# A minibinder for the Eubacteriales minor capsid protein

The target is the minor capsid protein from Eubacteriales, possibly a single domain of it.

Target sequence: MKPIPKELLLHTATLQTVTQDAWQSDTITNTVTLTKIRVEPSAKLVSDKQGRQITLSAALLYDCRSSRPKGVQFSQGQRILFDGKQYTIELIEPMYDGRRLHHYELGLTTWQE

Starting binder: SDRDEVIAEAAKIILARYYRGGRSNVEAAVREAREIMKRLNVRADDFFRYVRENFDSDAVEVLIEIYDRYRSLLQ

A model of the two together, with the target as the first chain:
């Protein structure tokens, strides 16, 4: 399978790792700038790890060959800041080409305070 | 031109759906692109002339594969 075409990978977003402190306030422990990615609208209905049904608001495509930085690790509950909006990573779907990891599709929901 | 921009967006929609999970996403994108191309009187020859000139060869190869797979939907 070919890499995701560069014509699709024109977006930049901020990936934040968030932890909750003892006062239940969110603390950002790590920030990474993702480049050469694609964020697009999504209304896909998915199940989370607890079996709850959620409706995604966006999908993020990260190409393992082209997107940067290399070696980034995604975790459920991280935040994505894109186009002035904040999202939560609800699902992480690795897409394989045979045995080789080709790209990630991240299922995002709008983060609400 | 407006026509070229529509061809480019149709190509991007098809390509984006190809890399998302599920085969039904690609077929739906092909139908969507077909309706746009019919509305604007864009033939397959015009579509591929544009993408061959303006997209990477990898992208063109994927689009050709999709066209061959869904030819009956792309008049």
């Amino acid at each position: 399978m070919k890499p995701i075409p560069k014509e699709l990978l024109l977006h930049t977003a901020t990936l934040q790792t968030v932890t909750q402190d003892a006062w239940q306030s969110d603390t950002i422990t790590n920030t990474v700038t993702l480049t050469k990615i694609r964020v697009e609208p999504s209304a896909k209905l998915v199940s989370d790890k607890q079996g709850r049904q959620i409706t995604l608001s966006a999908a993020l495509l990260y190409d393992c060959r082209s997107s940067r930085p290399k070696g980034v690790q995604f975790s459920q509950g991280q935040r994505i800041l894109f186009d002035g909006k904040q999202y939560t990573i609800e699902l992480i779907e690795p897409m394989y080409d045979g045995r080789r990891l080709h790209h990630y599709e991240l299922g995002l929901t709008t983060w609400q305070e | 031109s407006d026509r070229d921009e529509v061809i480019a967006e149709a190509a991007k929609i098809i390509l984006a759906r190809y890399y998302r999970g599920g085969r039904s996403n690609v077929e739906a994108a092909v139908r969507e692109a077909r309706e746009i191309m019919k509305r604007l009187n864009v033939r397959a020859d015009d579509f591929f002339r544009y993408v061959r000139e303006n997209f990477d060869s990898d992208a063109v190869e994927v689009l050709i594969e999709i066209y061959d797979r869904y030819r009956s939907l792309l008049q």

Every structure and binding outcome described here is computed, not measured.

## Helix 1 and the approach to helix 4

The first design combines binder mutations K12L, L15I, Y19H and A59R, and the predicted call is much weaker binding. In the starting binder, K12 rests against target L8, L15 against target P5 and L8, and A59 against target P5. Binder Y19 nestles among target M1 through P5, H102 and H103, hydrogen bonding to the backbone of target K2 and P3. The mutant cannot be placed reliably, and no single mutation can be blamed. The starting binder remains the parent, the best design so far.

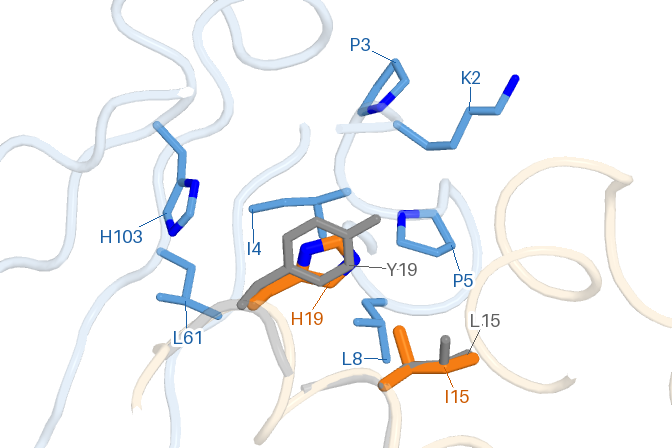
Y19H and L15I overlaid on the parent's pose near target P5, L8 and H103, with old side chains gray, new ones orange and target residues blue. In every panel, a dashed line is a polar contact in that particular model; only those that persist from model to model count as bonds in the text.

Honestly, the F55W and L74F mutant looks like an improvement in the predictions. Both sit in binder loops: position 55 lies against target E7 before and after, while 74 makes no lasting contact. The larger ring may cover E7 better, though neither mutation is isolated. Despite losing the salt bridge from binder R17 to target E40, this design becomes the parent.

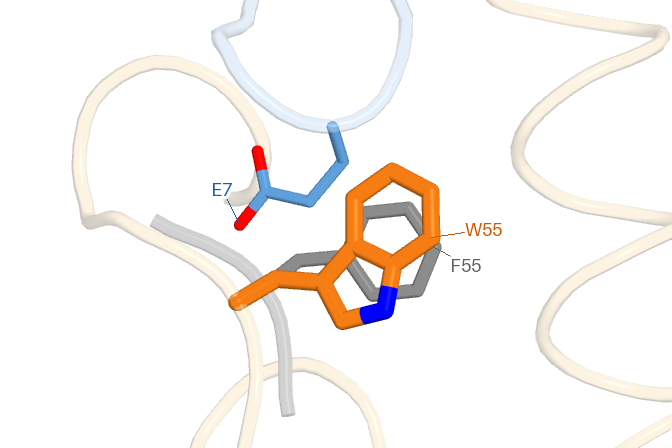
F55W beside target E7.

A16R, Y19L, N54L and D58L versus the parent: predicted to be far weaker. Binder A16 and N54 only graze the target, but Y19 is extensively engaged and D58 forms a salt bridge with target K2. Leucine supplies neither tyrosine's hydroxyl nor aspartate's charge, which may explain why no convincing complex emerges.

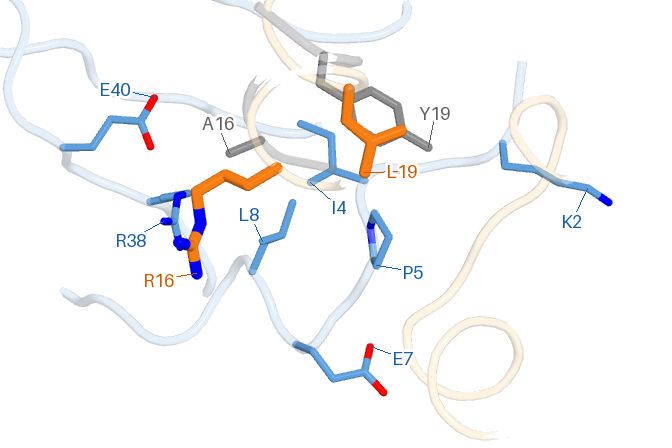
Y19L and A16R overlaid on the parent's pose near target K2, P5, L8 and R38.

As a result of A59L, much of the predicted affinity is lost. This helix 4 alanine sits against target P5, and with leucine the binder finds no dependable placement. I infer that there is room for a methyl group here and little more.

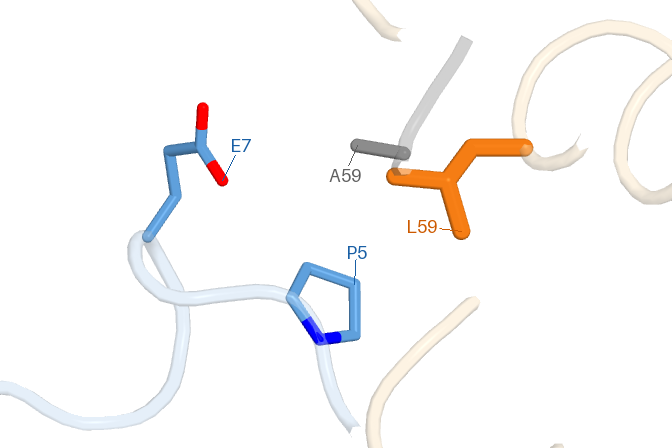
A59L beside target P5 and E7.

Taken on its own, D56S appears to strongly favor binding in the model. The loop aspartate touches target K6 and makes a backbone hydrogen bond to target E7, but holds its negative charge near that glutamate. Serine keeps those contacts and adds a side-chain hydrogen bond to E7, plausibly turning repulsion into attraction. Binder D58 loses its salt bridge to target K2, yet D56S is carried forward.

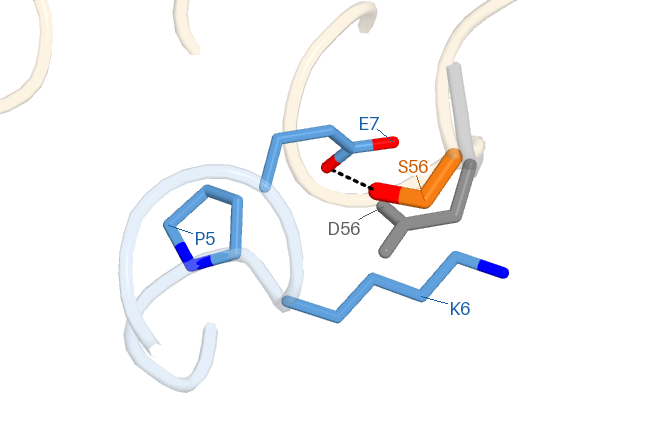
D56S beside target P5, K6 and E7.

## Helices 1 and 2 and their connecting loop

The A16I and S24G variant, modelled with the target, seems to bind about as well as the parent. Binder A16 touches target R38, and isoleucine also reaches target L8 and E40; loop position 24 has no stable contact either way. Binder R20 loses its salt bridge to target E40, perhaps offsetting the extra packing. The parent stays.

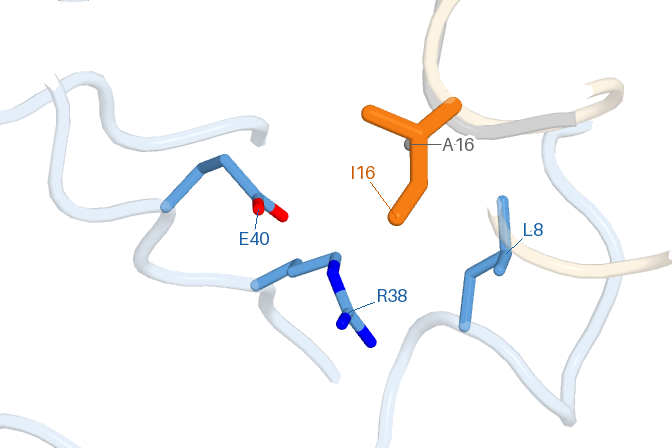
A16I beside target L8, R38 and E40.

Next comes G21M with D58S, and the predicted call is reduced binding. Methionine keeps the loop's backbone hydrogen bond to target E105 and adds packing against target E93, P94, M95 and E105. However, binder position 58 lets go of target P3, and binder S56 of target K6. Those losses, or the loss of glycine's flexibility, may outweigh the added surface.

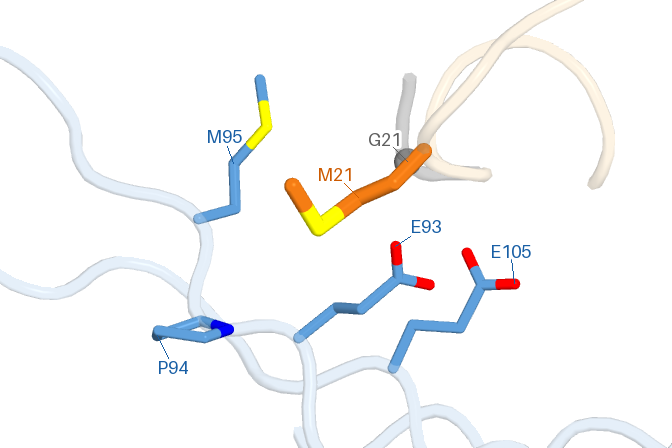
G21M beside target E93, P94, M95 and E105.

Frankly, the R3E mutant looks like a wash in the computation. Neither side chain at this early helix 1 position engages the target, which is probably why reversing the charge matters so little. It is not kept.

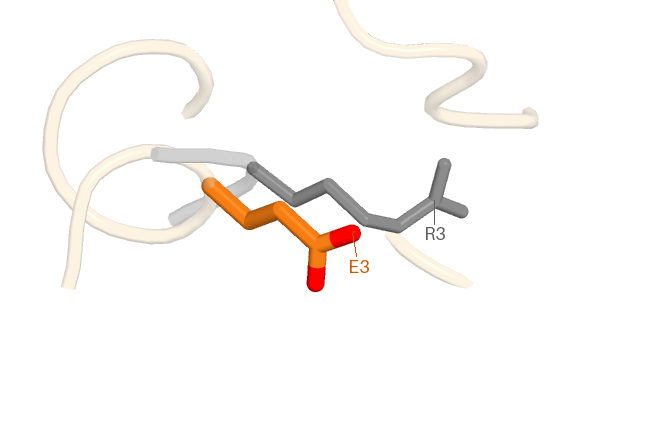
R3E, with no target residue close enough to draw.

V26L versus the parent: predicted to be about equivalent. This conservative helix 2 mutation has no persistent target contact before or after, and is also left behind.

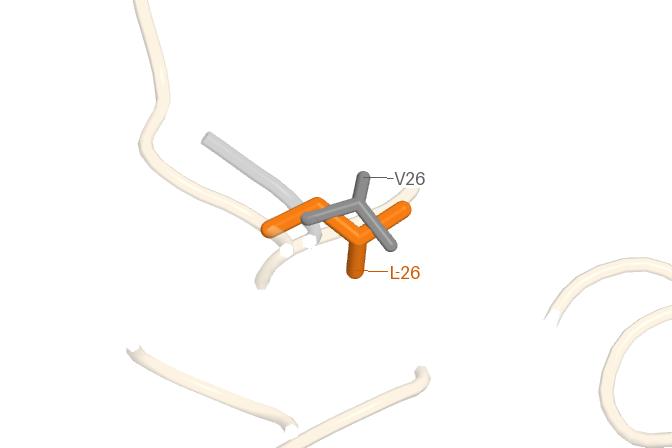
V26L, with no target residue close enough to draw.

## Around the target's N-terminus and strands

With R20K, W55V, D58E and A59M, predicted affinity falls sharply. In the parent, binder R20 forms salt bridges with target E40 and E105, hydrogen bonds to target S42 and leans on target L61, a network lysine may struggle to reproduce. Binder W55, D58 and A59 meet target E7, K2 and P5 respectively. The mutant has no trustworthy pose; crowding at 59 would echo A59L, but any of these mutations could contribute.

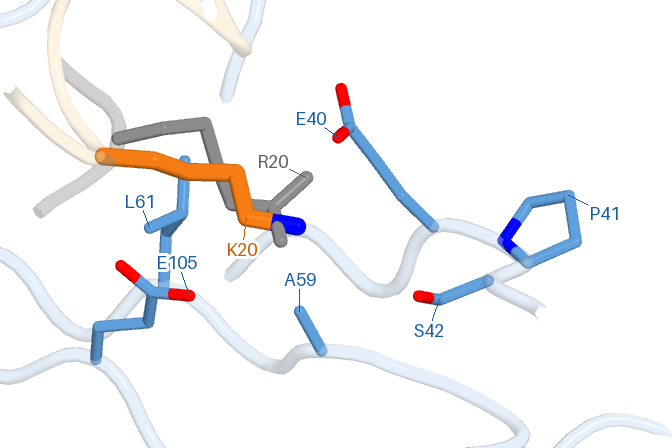
R20K among target E40, S42, L61 and E105.

Taken together, Y19E and D58A appear to strongly disfavor binding in the model. No reliable complex forms. Glutamate puts a charge where the tyrosine ring meets target P3, I4 and P5, while alanine trims a side chain resting on target K2 and P3. I suspect the missing tyrosine, though the effects cannot be separated.

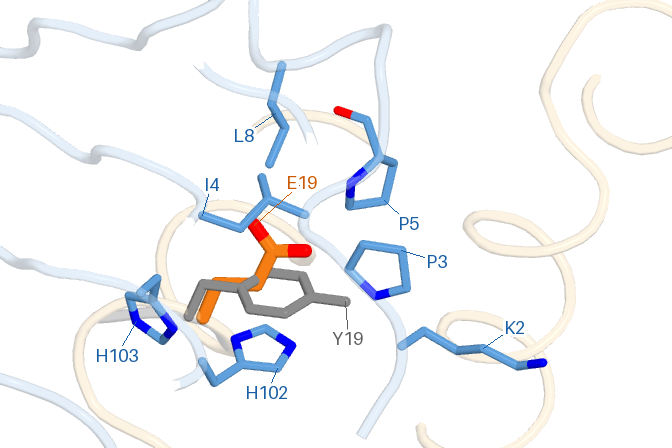
Y19E overlaid on the parent's pose near target P3, I4, P5 and H103.

The A16I, N25S, R43S and E61D variant, modelled in complex, is seemingly a stronger binder. I16 again spans target L8, R38 and E40, D61 preserves helix 4's salt bridge to target K2, and loop positions 25 and 43 remain unengaged. Binder Y18 now touches target M1, while binder R20 gives up its salt bridge to target E40 and its packing on target E105. Since A16I brought no gain alongside S24G, the contacts do not settle the cause. This design becomes the parent.

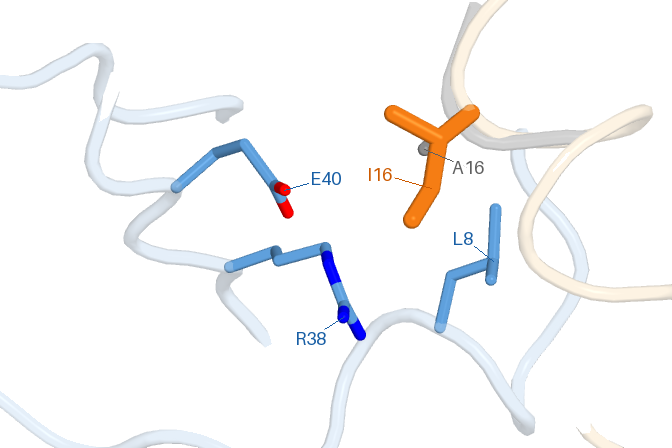
A16I among target L8, R38 and E40.

For W55T, the predicted call is greatly reduced binding. Threonine only brushes target E7, where tryptophan lies against it. Binder K12 and L15 also come away from target L8, and L15 from target P5. A large aromatic in this loop may therefore help seat helix 1 as well.

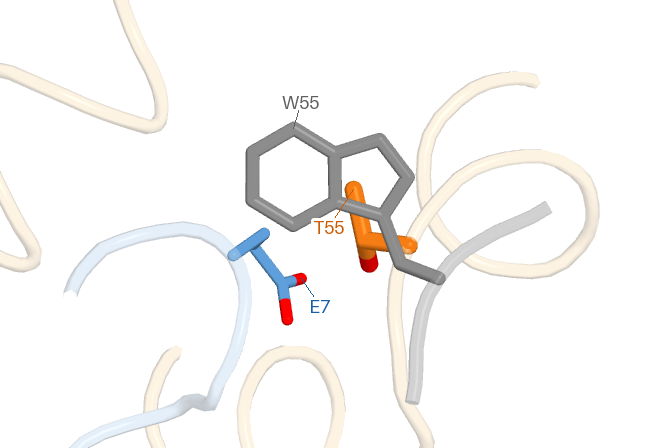
W55T beside target E7.

## The binder's periphery and the end of helix 1

Honestly, I64E looks like a draw in the predictions. Neither isoleucine nor glutamate at this helix 4 position holds a target contact, so the parent is retained.

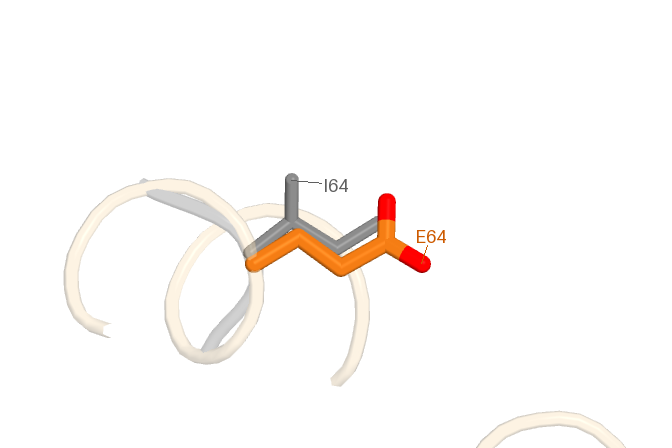
I64E, with no target residue close enough to draw.

L40Y and N41G versus the parent: computed to be much the same. These positions, at the end of helix 2 and in the following loop, stay out of the interface. Neither mutation is kept.

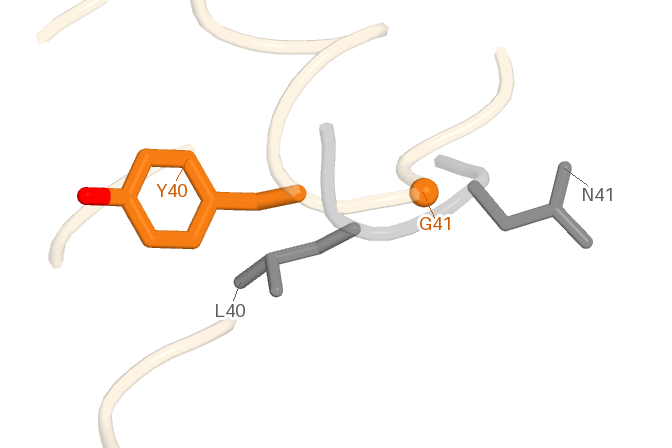
L40Y and N41G, with no target residue close enough to draw.

As a result of Y19V, R23E, N54H and I66V, expected affinity drops steeply. Of tyrosine's whole network, valine retains only packing on target I4. Binder position 23 loses a glancing contact with target K44 and L45, while 54 and 66 are unengaged throughout. Binder Y18, G21 and D58 also lose interactions with target M1, E105 and K2 respectively. Y19V is the likeliest cause, although Y19 is never mutated alone.

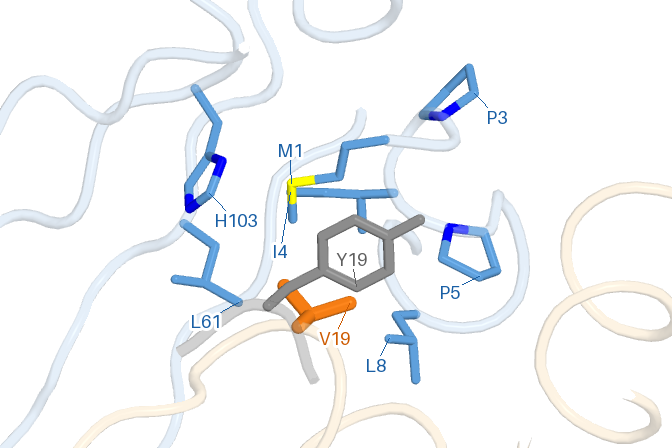
Y19V near target M1, I4, P5 and H103.

## The whole interface

The best design carries A16I, N25S, R43S, F55W, D56S, E61D and L74F. It has a confidently modelled interface and is predicted to bind far better than the start.

Final binder: SDRDEVIAEAAKIILIRYYRGGRSSVEAAVREAREIMKRLNVSADDFFRYVRENWSSDAVDVLIEIYDRYRSLFQ

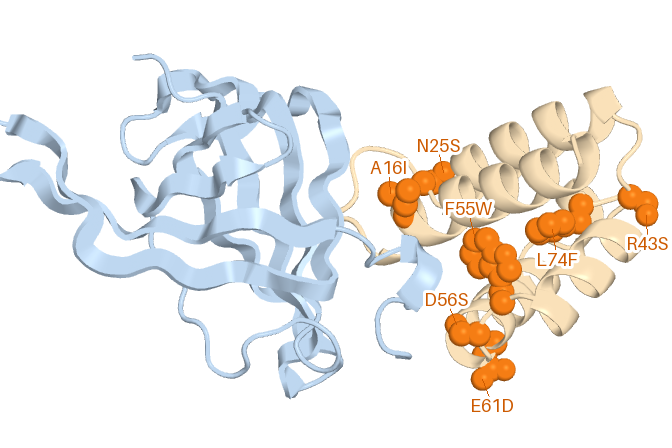
The final complex, with the target pale blue, the binder pale orange and side chains that differ from the start as orange spheres.

The predictions favor a binder that grips the target's N-terminal stretch. The clearest preferences, from single mutations, are a small side chain at binder position 59 against target P5, a large aromatic at 55 against target E7, and a neutral hydrogen-bonding serine at 56 beside that same glutamate.

Combined mutations and contacts also support tyrosine at binder position 19, between the target's N-terminus and H103, and arginine at 20, reaching target S42 and E105. Hydrophobic binder residues at 15 and 16 cover target L8, and an acid at 61 pairs with target K2.

The predictions argue against bulk at 59, negative charge at 56, a small residue at 55 and replacing Y19. Designs that change only positions outside the interface make little predicted difference.